The starting design was a 67-residue minibinder with four helices, modelled against Pleckstrin homology domain-containing family F member 2. All structures and binding effects described here were computed, and none was measured.

Target sequence: MVDRLANSEANTKRINLVENCFGTAGQPLAIPGRVLIGEGVLTKLCRKKPKARQFFLFNDILVYGNIVIQKKKYNKQHIIPLENVTIDTIDDEGELRNGWLIKTPTKSFAVYAATATEKSEWMNHINKCVCDLISKSGKTPNSEHAAVWIPDSEASICMRCKKVKFTPVNRRHHCRKCGYVICGPCSEKKYLLPSQSSKPVRVCDFCYDLLSSGDFSSCLPSRSDSFSQPSKFKNNLSDDDDDEDSSD

Starting binder sequence: MSEKFKQLIKAMEESDDDLAYEIADEIIKEYSDEEIQEFIEELDDNEDDFQPSTVDTIINYFEEYLQ

Folding the sequences together gives this model.
């Protein structure tokens, strides 16, 4: 079914319309076998405030960008391969409603739909595309995902040792494995996370020991409930003891 | 964006936090408050290009300085 749609003149025309909206600054999107499944505006959780972004779901990629003129012009194109994407629902919190996490090996972020129905439709279509892609490729999906970031403003002291207060001298760092805001002494070692960088990256000492002690490359736990929401949600601080890689 | 600011972003993206803070300290000595504010706005406008922690750390550093 999808393969027949992928070769239709109507599908090609729709993909070309998306390309035209991004202009010459965008990467080409039309390739053999690619199908445009759906599109819409989602609210993406960003540093200062949630921001609207235009999203396009294809059978193999998720594309988003900034809205210059809705339905006519977009820029700052971002392409997310679906092969290693996992999505998880987020509980409603105040004005942030109908949300889910998009977790990838390189970056993880929250998005919010206008309605619960739209959220369900997005999540169902994304999951179907991911499942179909894995089935066709025969590849084992990579379950390692980039940490969901914790804002600096939510941590006045080191989240690992709980002793060092952050000051101009005691500067903040982020663990690239768990996302915790940590002091220098709690993150003196780096570890290679190939999905994020070709060079070793800063991780907290806890994550360093976890990564170094086990065969995390065969880690089976896909659990990601150790993520805190990027908001001021202090009730989940106990999640820092949830060692996804060590629970096996 | 000047080369020094690009070097700052690159250092933070590569998790070379010590180098990143060194470059940021040099920037406050070498650039005007107005140039730093323009950088902050450009970085915020392009935040999707980078790790959220990179954007947050850099902007928080300069916003604290500018206050």
């Amino acid at each position: 079914m999808v393969d027949r749609l992928a070769n239709s003149e109507a599908n090609t025309k729709r993909i070309n319309l998306v390309e035209n909206c991004f202009g010459t600054a965008g990467q080409p999107l039309a390739i053999p076998g690619r199908v445009l499944i759906g599109e819409g505006v989602l609210t993406k959780l960003c540093r200062k405030k949630p921001k609207a972004r235009q999203f396009f779901l294809f059978n193999d990629i998720l594309v988003y960008g900034n809205i210059v003129i809705q339905k006519k012009k977009y820029n700052k194109q971002h392409i997310i391969p679906l092969e290693n994407v996992t999505i998880d629902t987020i509980d409603d919190e105040g004005e942030l409603r109908n949300g889910w996490l998009i977790k990838t090996p390189t970056k993880s972020f929250a998005v919010y739909a206008a309605t619960a129905t739209e959220k369900s439709e997005w999540m169902n279509h994304i999951n179907k595309c991911v499942c179909d892609l894995i089935s066709k490729s025969g590849k084992t999906p990579n379950s390692e995902h980039a940490a969901v970031w914790i804002p600096d403003s939510e941590a006045s002291i080191c989240m690992r040792c709980k002793k060092v207060k952050f000051t101009p001298v005691n500067r903040r760092h982020h663990c690239r494995k768990c996302g915790y805001v940590i002091c220098g002494p709690c993150s003196e070692k780096k570890y290679l996370l190939p999905s994020q960088s070709s060079k070793p990256v800063r991780v907290c000492d806890f994550c360093y020991d976890l990564l170094s002690s086990g065969d995390f490359s065969s880690c089976l736990p896909s659990r990601s409930d150790s993520f805190s929401q990027p908001s001021k949600f202090k009730n989940n601080l106990s999640d820092d003891d949830d060692d996804e890689d060590s629970s096996d | 964006m000047s080369e020094k600011f690009k070097q700052l972003i690159k250092a933070m993206e590569e998790s070379d936090d010590d180098l990143a803070y060194e470059i940021a300290d040099e920037i406050i000595k070498e650039y005007s408050d107005e140039e730093i504010q323009e950088f902050i706005e450009e970085l915020d406008d392009n935040e999707d290009d980078f790790q959220p922690s990179t954007v947050d750390t850099i902007i928080n550093y300069f916003e604290e300085y500018l206050q």

The binder laid acidic side chains against a largely basic surface. Helices 1 and 2 and their connecting loop faced target R171 to R176, K190 and K199 to R202. Helix 3 met target K44 to R53, K76 and H78, while helix 4 lay against target R47, W149, D152 and H174. Each mutant was built on the incumbent, the best design up to that point, and compared with it. Mutations always refer to binder residues.

## Mutant 1: D44->E

Binder D44, in helix 3, formed a salt bridge with target K51. Lengthening it to glutamate was expected to leave affinity about the same, and the starting design stayed. E44 paired with target R47 instead, apparently an even trade of one basic partner for another.

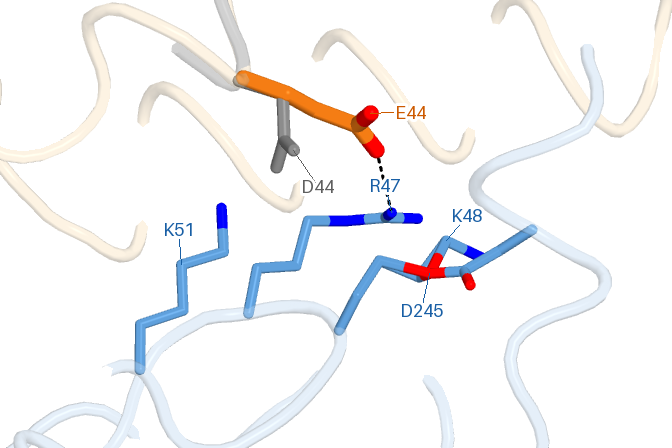
D44->E near target R47, K48 and K51, with the old side chain gray, the new one orange and target residues blue. Throughout, dashed lines are the polar contacts of just the one model drawn; the text counts only contacts that most of the models share.

## Mutant 2: S15->E/N46->D

Loop residue S15 rested against target V201 and hydrogen-bonded with target K190 and R202, while N46 in helix 3 hydrogen-bonded to target K76. The pair was expected to reduce affinity and was dropped. The mutant could not be placed reliably, so neither mutation could be singled out. Extra negative charge was evidently not enough, even on a basic surface.

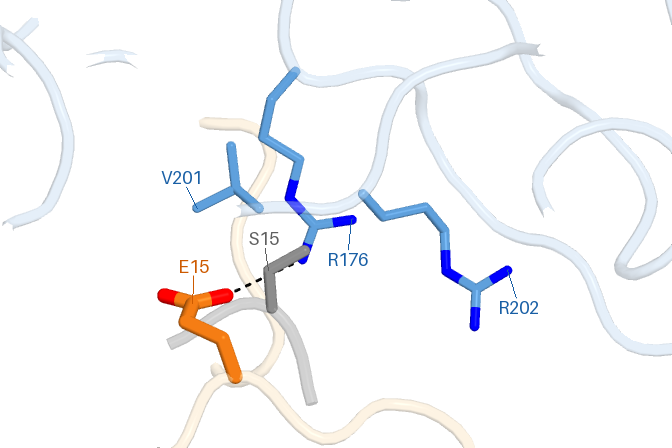
S15->E with target R176, V201 and R202.

## Mutant 3: Y61->H

Y61, in helix 4, had no lasting contact with the target. Histidine here was expected to enhance affinity, and this mutant became the incumbent. H61 only grazed target R171, but binder T57 gained hydrogen bonds to target D152 and H174. The smaller ring may have helped indirectly, by letting helix 4 settle against the target.

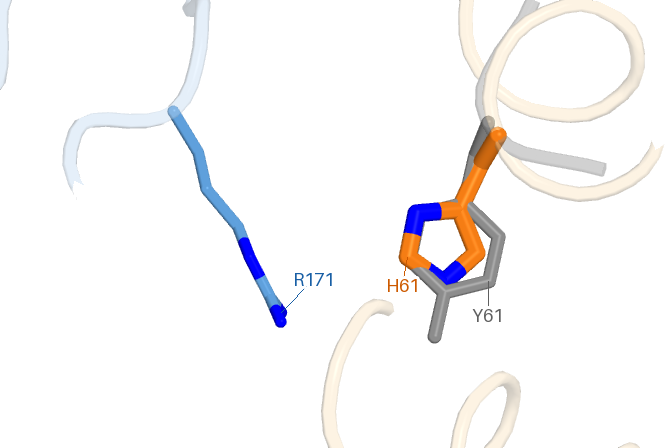
Y61->H beside target R171.

## Mutant 4: D25->E

In helix 2, D25 made a salt bridge with target R171. No real change in affinity was expected from glutamate, so the incumbent stood. E25 lost the bridge, but binder D18 took over R171, and binder D17 moved from target H173 and R202 to R176. Neighbouring acids seemed able to compensate.

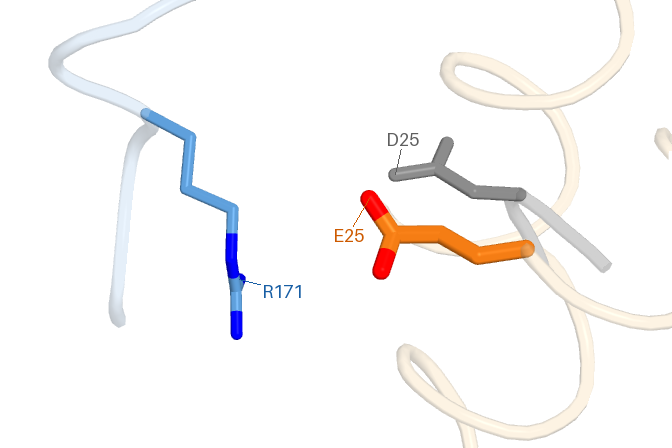
D25->E and target R171.

## Mutant 5: D56->N/E64->P

Both positions lay in helix 4. D56 sat against target R47, W149 and D152, with a salt bridge to R47 and a hydrogen bond to the D152 backbone, whereas E64 made no regular contact. This mutant was expected to reduce affinity sharply and was discarded. No dependable binding arrangement emerged. Losing the charge could have contributed, as could proline, which interrupts the backbone hydrogen bonding of a helix.

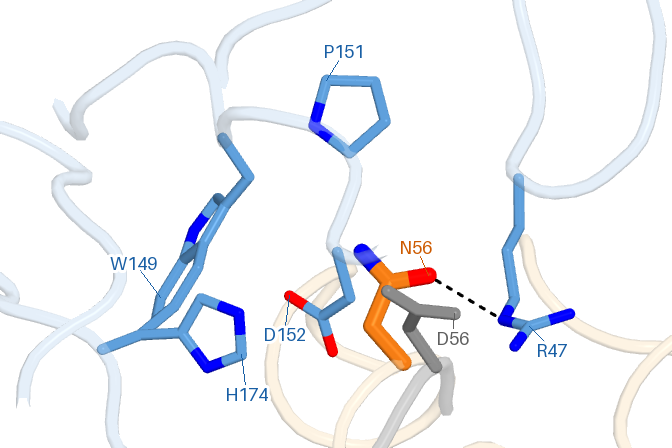
D56->N among target R47, W149, P151, D152 and H174.

## Mutant 6: N46->H/D56->T

N46 only brushed target K76 in the incumbent, while D56 held its bridge to target R47 beside W149 and D152. A large reduction in affinity was expected, and neither mutation was kept. The binder's placement was too uncertain to assign contacts. Threonine is uncharged and its branching suits helices poorly, though H46 may have shared the blame.

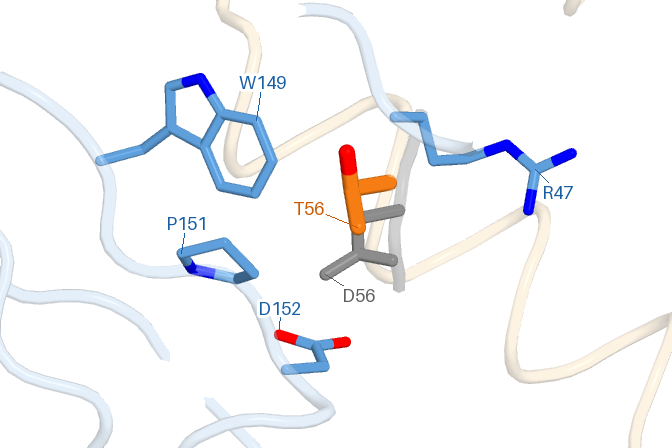
D56->T with target R47, W149, P151 and D152.

## Mutant 7: M12->E/E14->L

In helix 1, the M12 backbone hydrogen-bonded to target R176, and E14 formed a salt bridge with target K199. Together the mutations were expected to reduce affinity greatly, and the incumbent remained. E12 scarcely reached R176, and L14 leaned on K199 without pairing with its charge. Binder D17, Y21 and D25 also lost contacts, suggesting that the disturbance spread into helix 2.

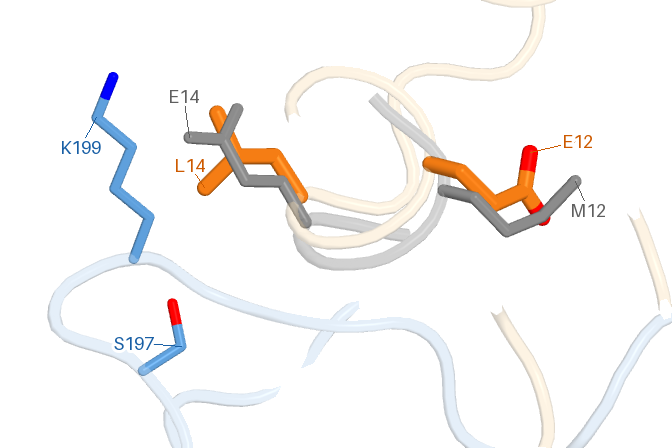
E14->L/M12->E, with target S197 and K199.

## Mutant 8: I9->V/D49->N

I9 in helix 1 had no consistent target partner, and D49 in helix 3 hydrogen-bonded to target H78. The combination was expected to enhance affinity, and both mutations were carried forward. V9 stayed off the interface, N49 lightly touched target H78 and K107, and the backbone of binder D44 gained a hydrogen bond to target K51. These small shifts did not clearly explain the gain.

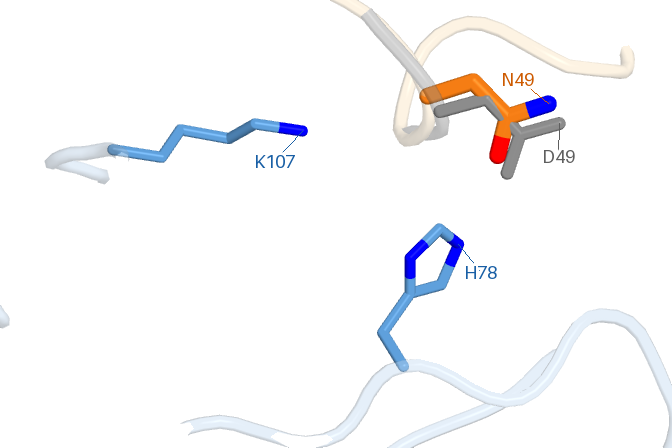
D49->N near target H78 and K107.

## Mutant 9: S15->L/D44->E

S15 now made only glancing contact with target R176 and V201, while D44 held target K51 through both its charge and its backbone. Enhanced affinity was expected, making this the new incumbent. L15 nestled against target R176, Q196 and V201, and E44 switched to target R47. Binder Q51 gained hydrogen bonds to R176 and Q196, although binder F50 lost its backbone bond to target K107.

Since D44->E alone had been neutral in an earlier background, leucine was the likelier contributor. Its nonpolar side chain could cover valine and the hydrocarbon portions of arginine and glutamine better than serine could.

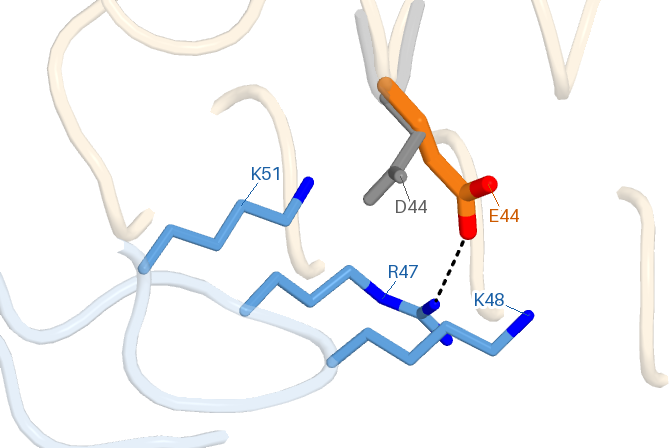
D44->E with target R47, K48 and K51.

## Mutant 10: E14->F/D56->R

E14 paired with target K199 and made a backbone hydrogen bond to target S197. D56 bridged to target R47 and hydrogen-bonded to target W149 and the D152 backbone. Replacing both was expected to reduce affinity severely, so the mutant was set aside. It had no trustworthy position on the target. Both salt-bridging acids were gone, and R56 would probably have been repelled by R47.

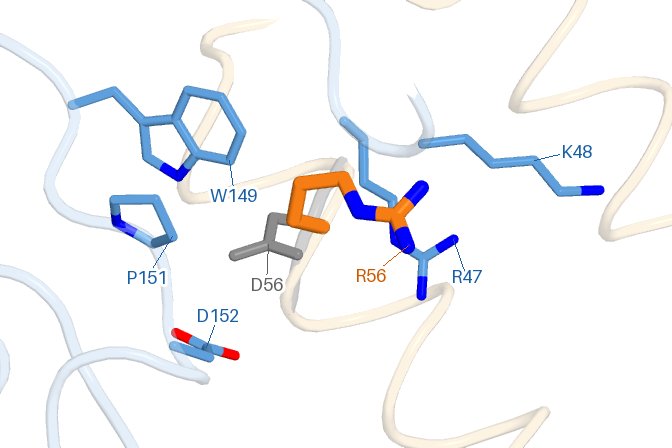
D56->R laid onto the incumbent's pose, with target R47, K48, W149, P151 and D152.

## Mutant 11: F50->L/D56->E

Loop residue F50 skimmed target K107, and D56 occupied its site between target R47, W149 and D152. The pair was expected to reduce affinity substantially and was not retained. L50 still skimmed K107. E56 kept the hydrogen bonds and reached target P151, but lost the R47 bridge while staying near the like charge of D152. Binder T57 also lost its bonds to target D152 and H174. Glutamate may have been too long for the site, though an effect of L50 could not be excluded.

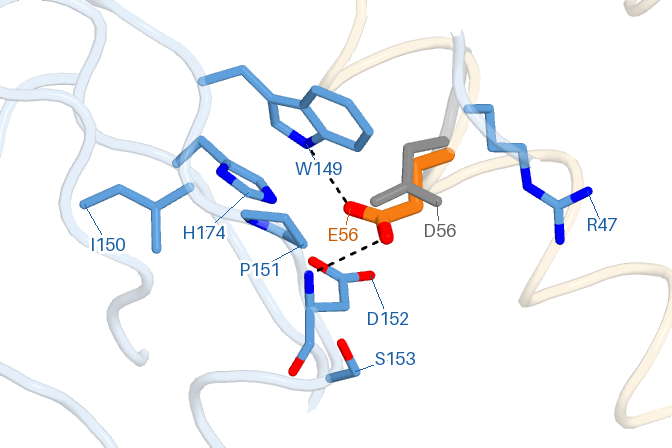
D56->E among target R47, W149, P151, D152 and H174.

## Mutant 12: Y21->H/S53->G

Y21 in helix 2 lay against target R171 and H173 and hydrogen-bonded to the target R172 backbone. S53 in helix 4 touched target H174 and hydrogen-bonded to target R176. The expected result was a steep reduction in affinity, and the incumbent was kept. H21 engaged only R171, G53 made just faint contacts, and binder D17 left target H173 and R202 for R176. The smaller residues probably filled both sites less well, and glycine may also have loosened its helix.

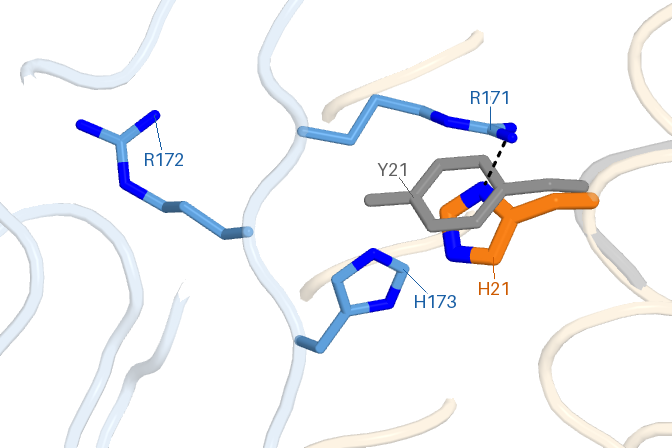
Y21->H beside target R171, R172 and H173.

## Mutant 13: L15->R/E44->D

L15 sat against target R176, Q196 and V201, and E44 paired with target R47. This mutant was expected to reduce affinity markedly and went no further. R15 formed hydrogen bonds with target T106, R176 and Q196 but gave up V201, while D44 returned to target K51. Binder D16, Q51 and T57 lost polar contacts. Given the earlier indifference at position 44, the likelier cause was arginine, which traded nonpolar packing for a positive charge near R176.

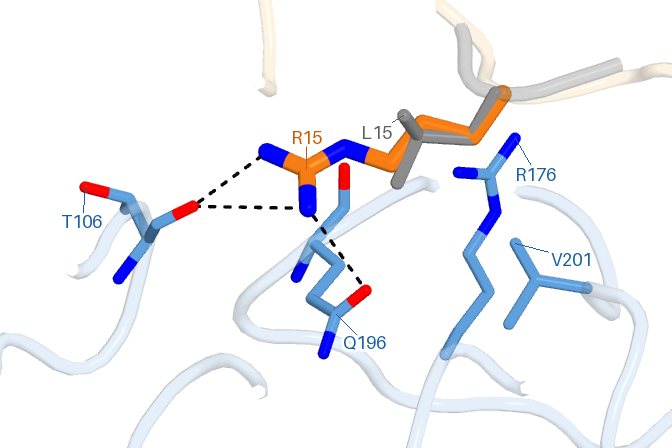
L15->R with target T106, R176, Q196 and V201.

## Mutant 14: D17->P

D17, early in helix 2, hydrogen-bonded to target H173 and formed a salt bridge with target R202. Proline alone was expected to reduce affinity by a wide margin and was rejected. P17 merely rested against target R176. Binder E14 lost target S197 and K199, and binder L15 exchanged R176 for target T106. Despite new contacts from binder D18 and Q51, removing the acid and constraining the backbone appeared to unsettle the adjoining loop.

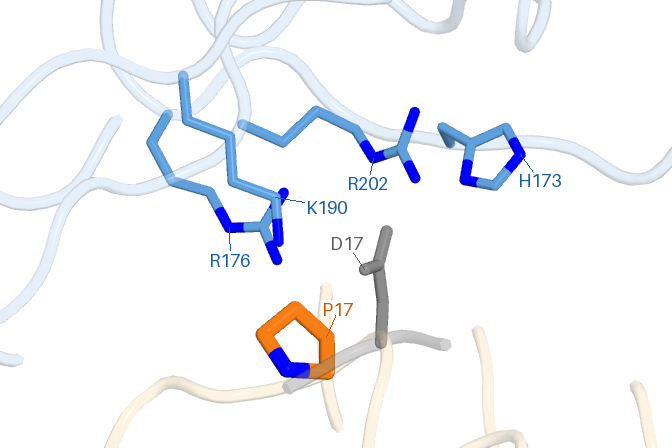
D17->P near target H173, R176, K190 and R202.

## Mutant 15: D56->N

D56, which bonded to target R47, W149 and the D152 backbone, was this time changed alone. Asparagine was expected to reduce affinity, so aspartate stayed. N56 still lay against R47 and W149, but the salt bridge and hydrogen bonds disappeared. Because the two residues are similar in size, the carboxylate's interactions seemed to outweigh any repulsion from D152. The heavier loss in mutant 5 suggested that proline had added a cost of its own.

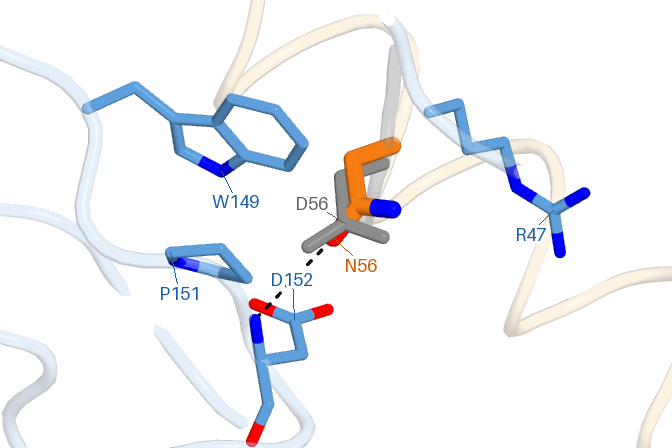
D56->N with target R47, W149, P151 and D152.

## Mutant 16: L15->M/H61->Y

L15 contacted target R176, Q196 and V201, while H61 just reached target R171. Reduced affinity was expected for the pair, which was not adopted. M15 kept the same partners, and Y61 gained a hydrogen bond to R171, but binder D16 lost its bridge to target K199. The result agreed with the preference for histidine in mutant 3, although the more flexible methionine might also have contributed.

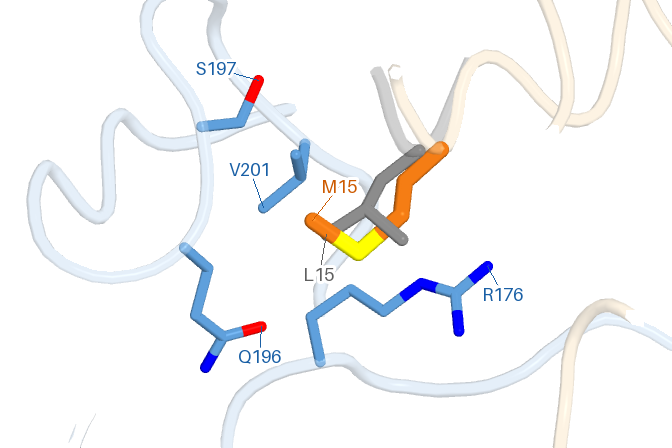
L15->M with target R176, Q196, S197 and V201.

## Mutant 17: Y21->F

Y21 lay against target R171 and H173 and hydrogen-bonded to the target R172 backbone. Removing its hydroxyl was expected to reduce affinity, and tyrosine was retained. F21 touched only R171, and binder D17 again moved from target H173 and R202 to R176. That shift had been tolerated in mutant 4, so the lost R172 bond and H173 packing were the more plausible causes.

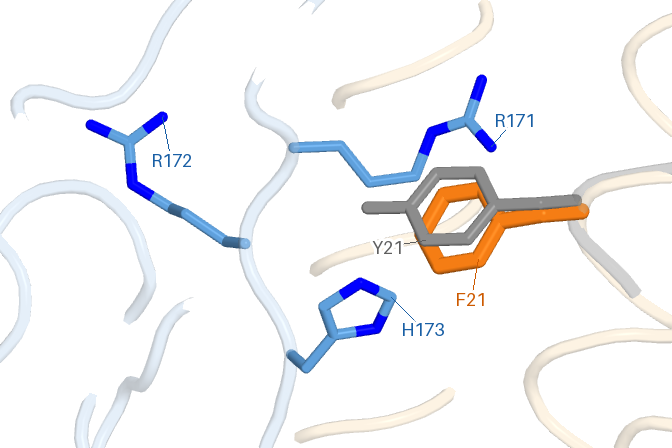
Y21->F beside target R171, R172 and H173.

## The resulting design

Mutant 9 was the best overall, carrying I9->V/S15->L/D44->E/D49->N/Y61->H. It was expected to enhance affinity greatly over the start, and its interface was modelled with confidence.

Final binder sequence: MSEKFKQLVKAMEELDDDLAYEIADEIIKEYSDEEIQEFIEELEDNEDNFQPSTVDTIINHFEEYLQ

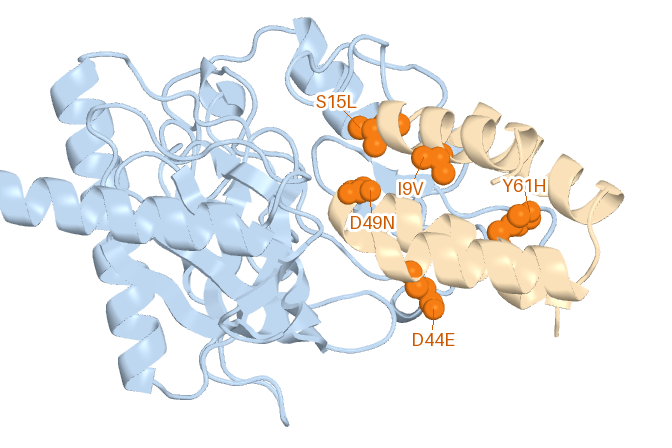
The final complex, with the target pale blue, the binder pale orange and side chains that differ from the start as orange spheres.

## What this target wants

The predictions favored acids of the right reach, placed against particular basic residues. Single mutations supported binder D56 between target R47, W149 and D152, and binder D17, at least over proline, at target H173 and R202. Binder Y21 needed its hydroxyl as well as its ring to engage target R171 to H173. Paired mutations suggested keeping an acid at binder position 14 for target K199, a small polar residue at 53, and leucine at 15 against target R176, Q196 and V201.

Histidine was favored over tyrosine at binder position 61, while either acid served at 25 and 44. Binder E47, D48, N60 and E63 made further polar contacts around target K44 to R53 but were never varied. The predictions argued against neutralizing or lengthening binder D56, placing a charge at 15, or introducing proline or glycine into the interface helices, though most of these changes were tested only in pairs.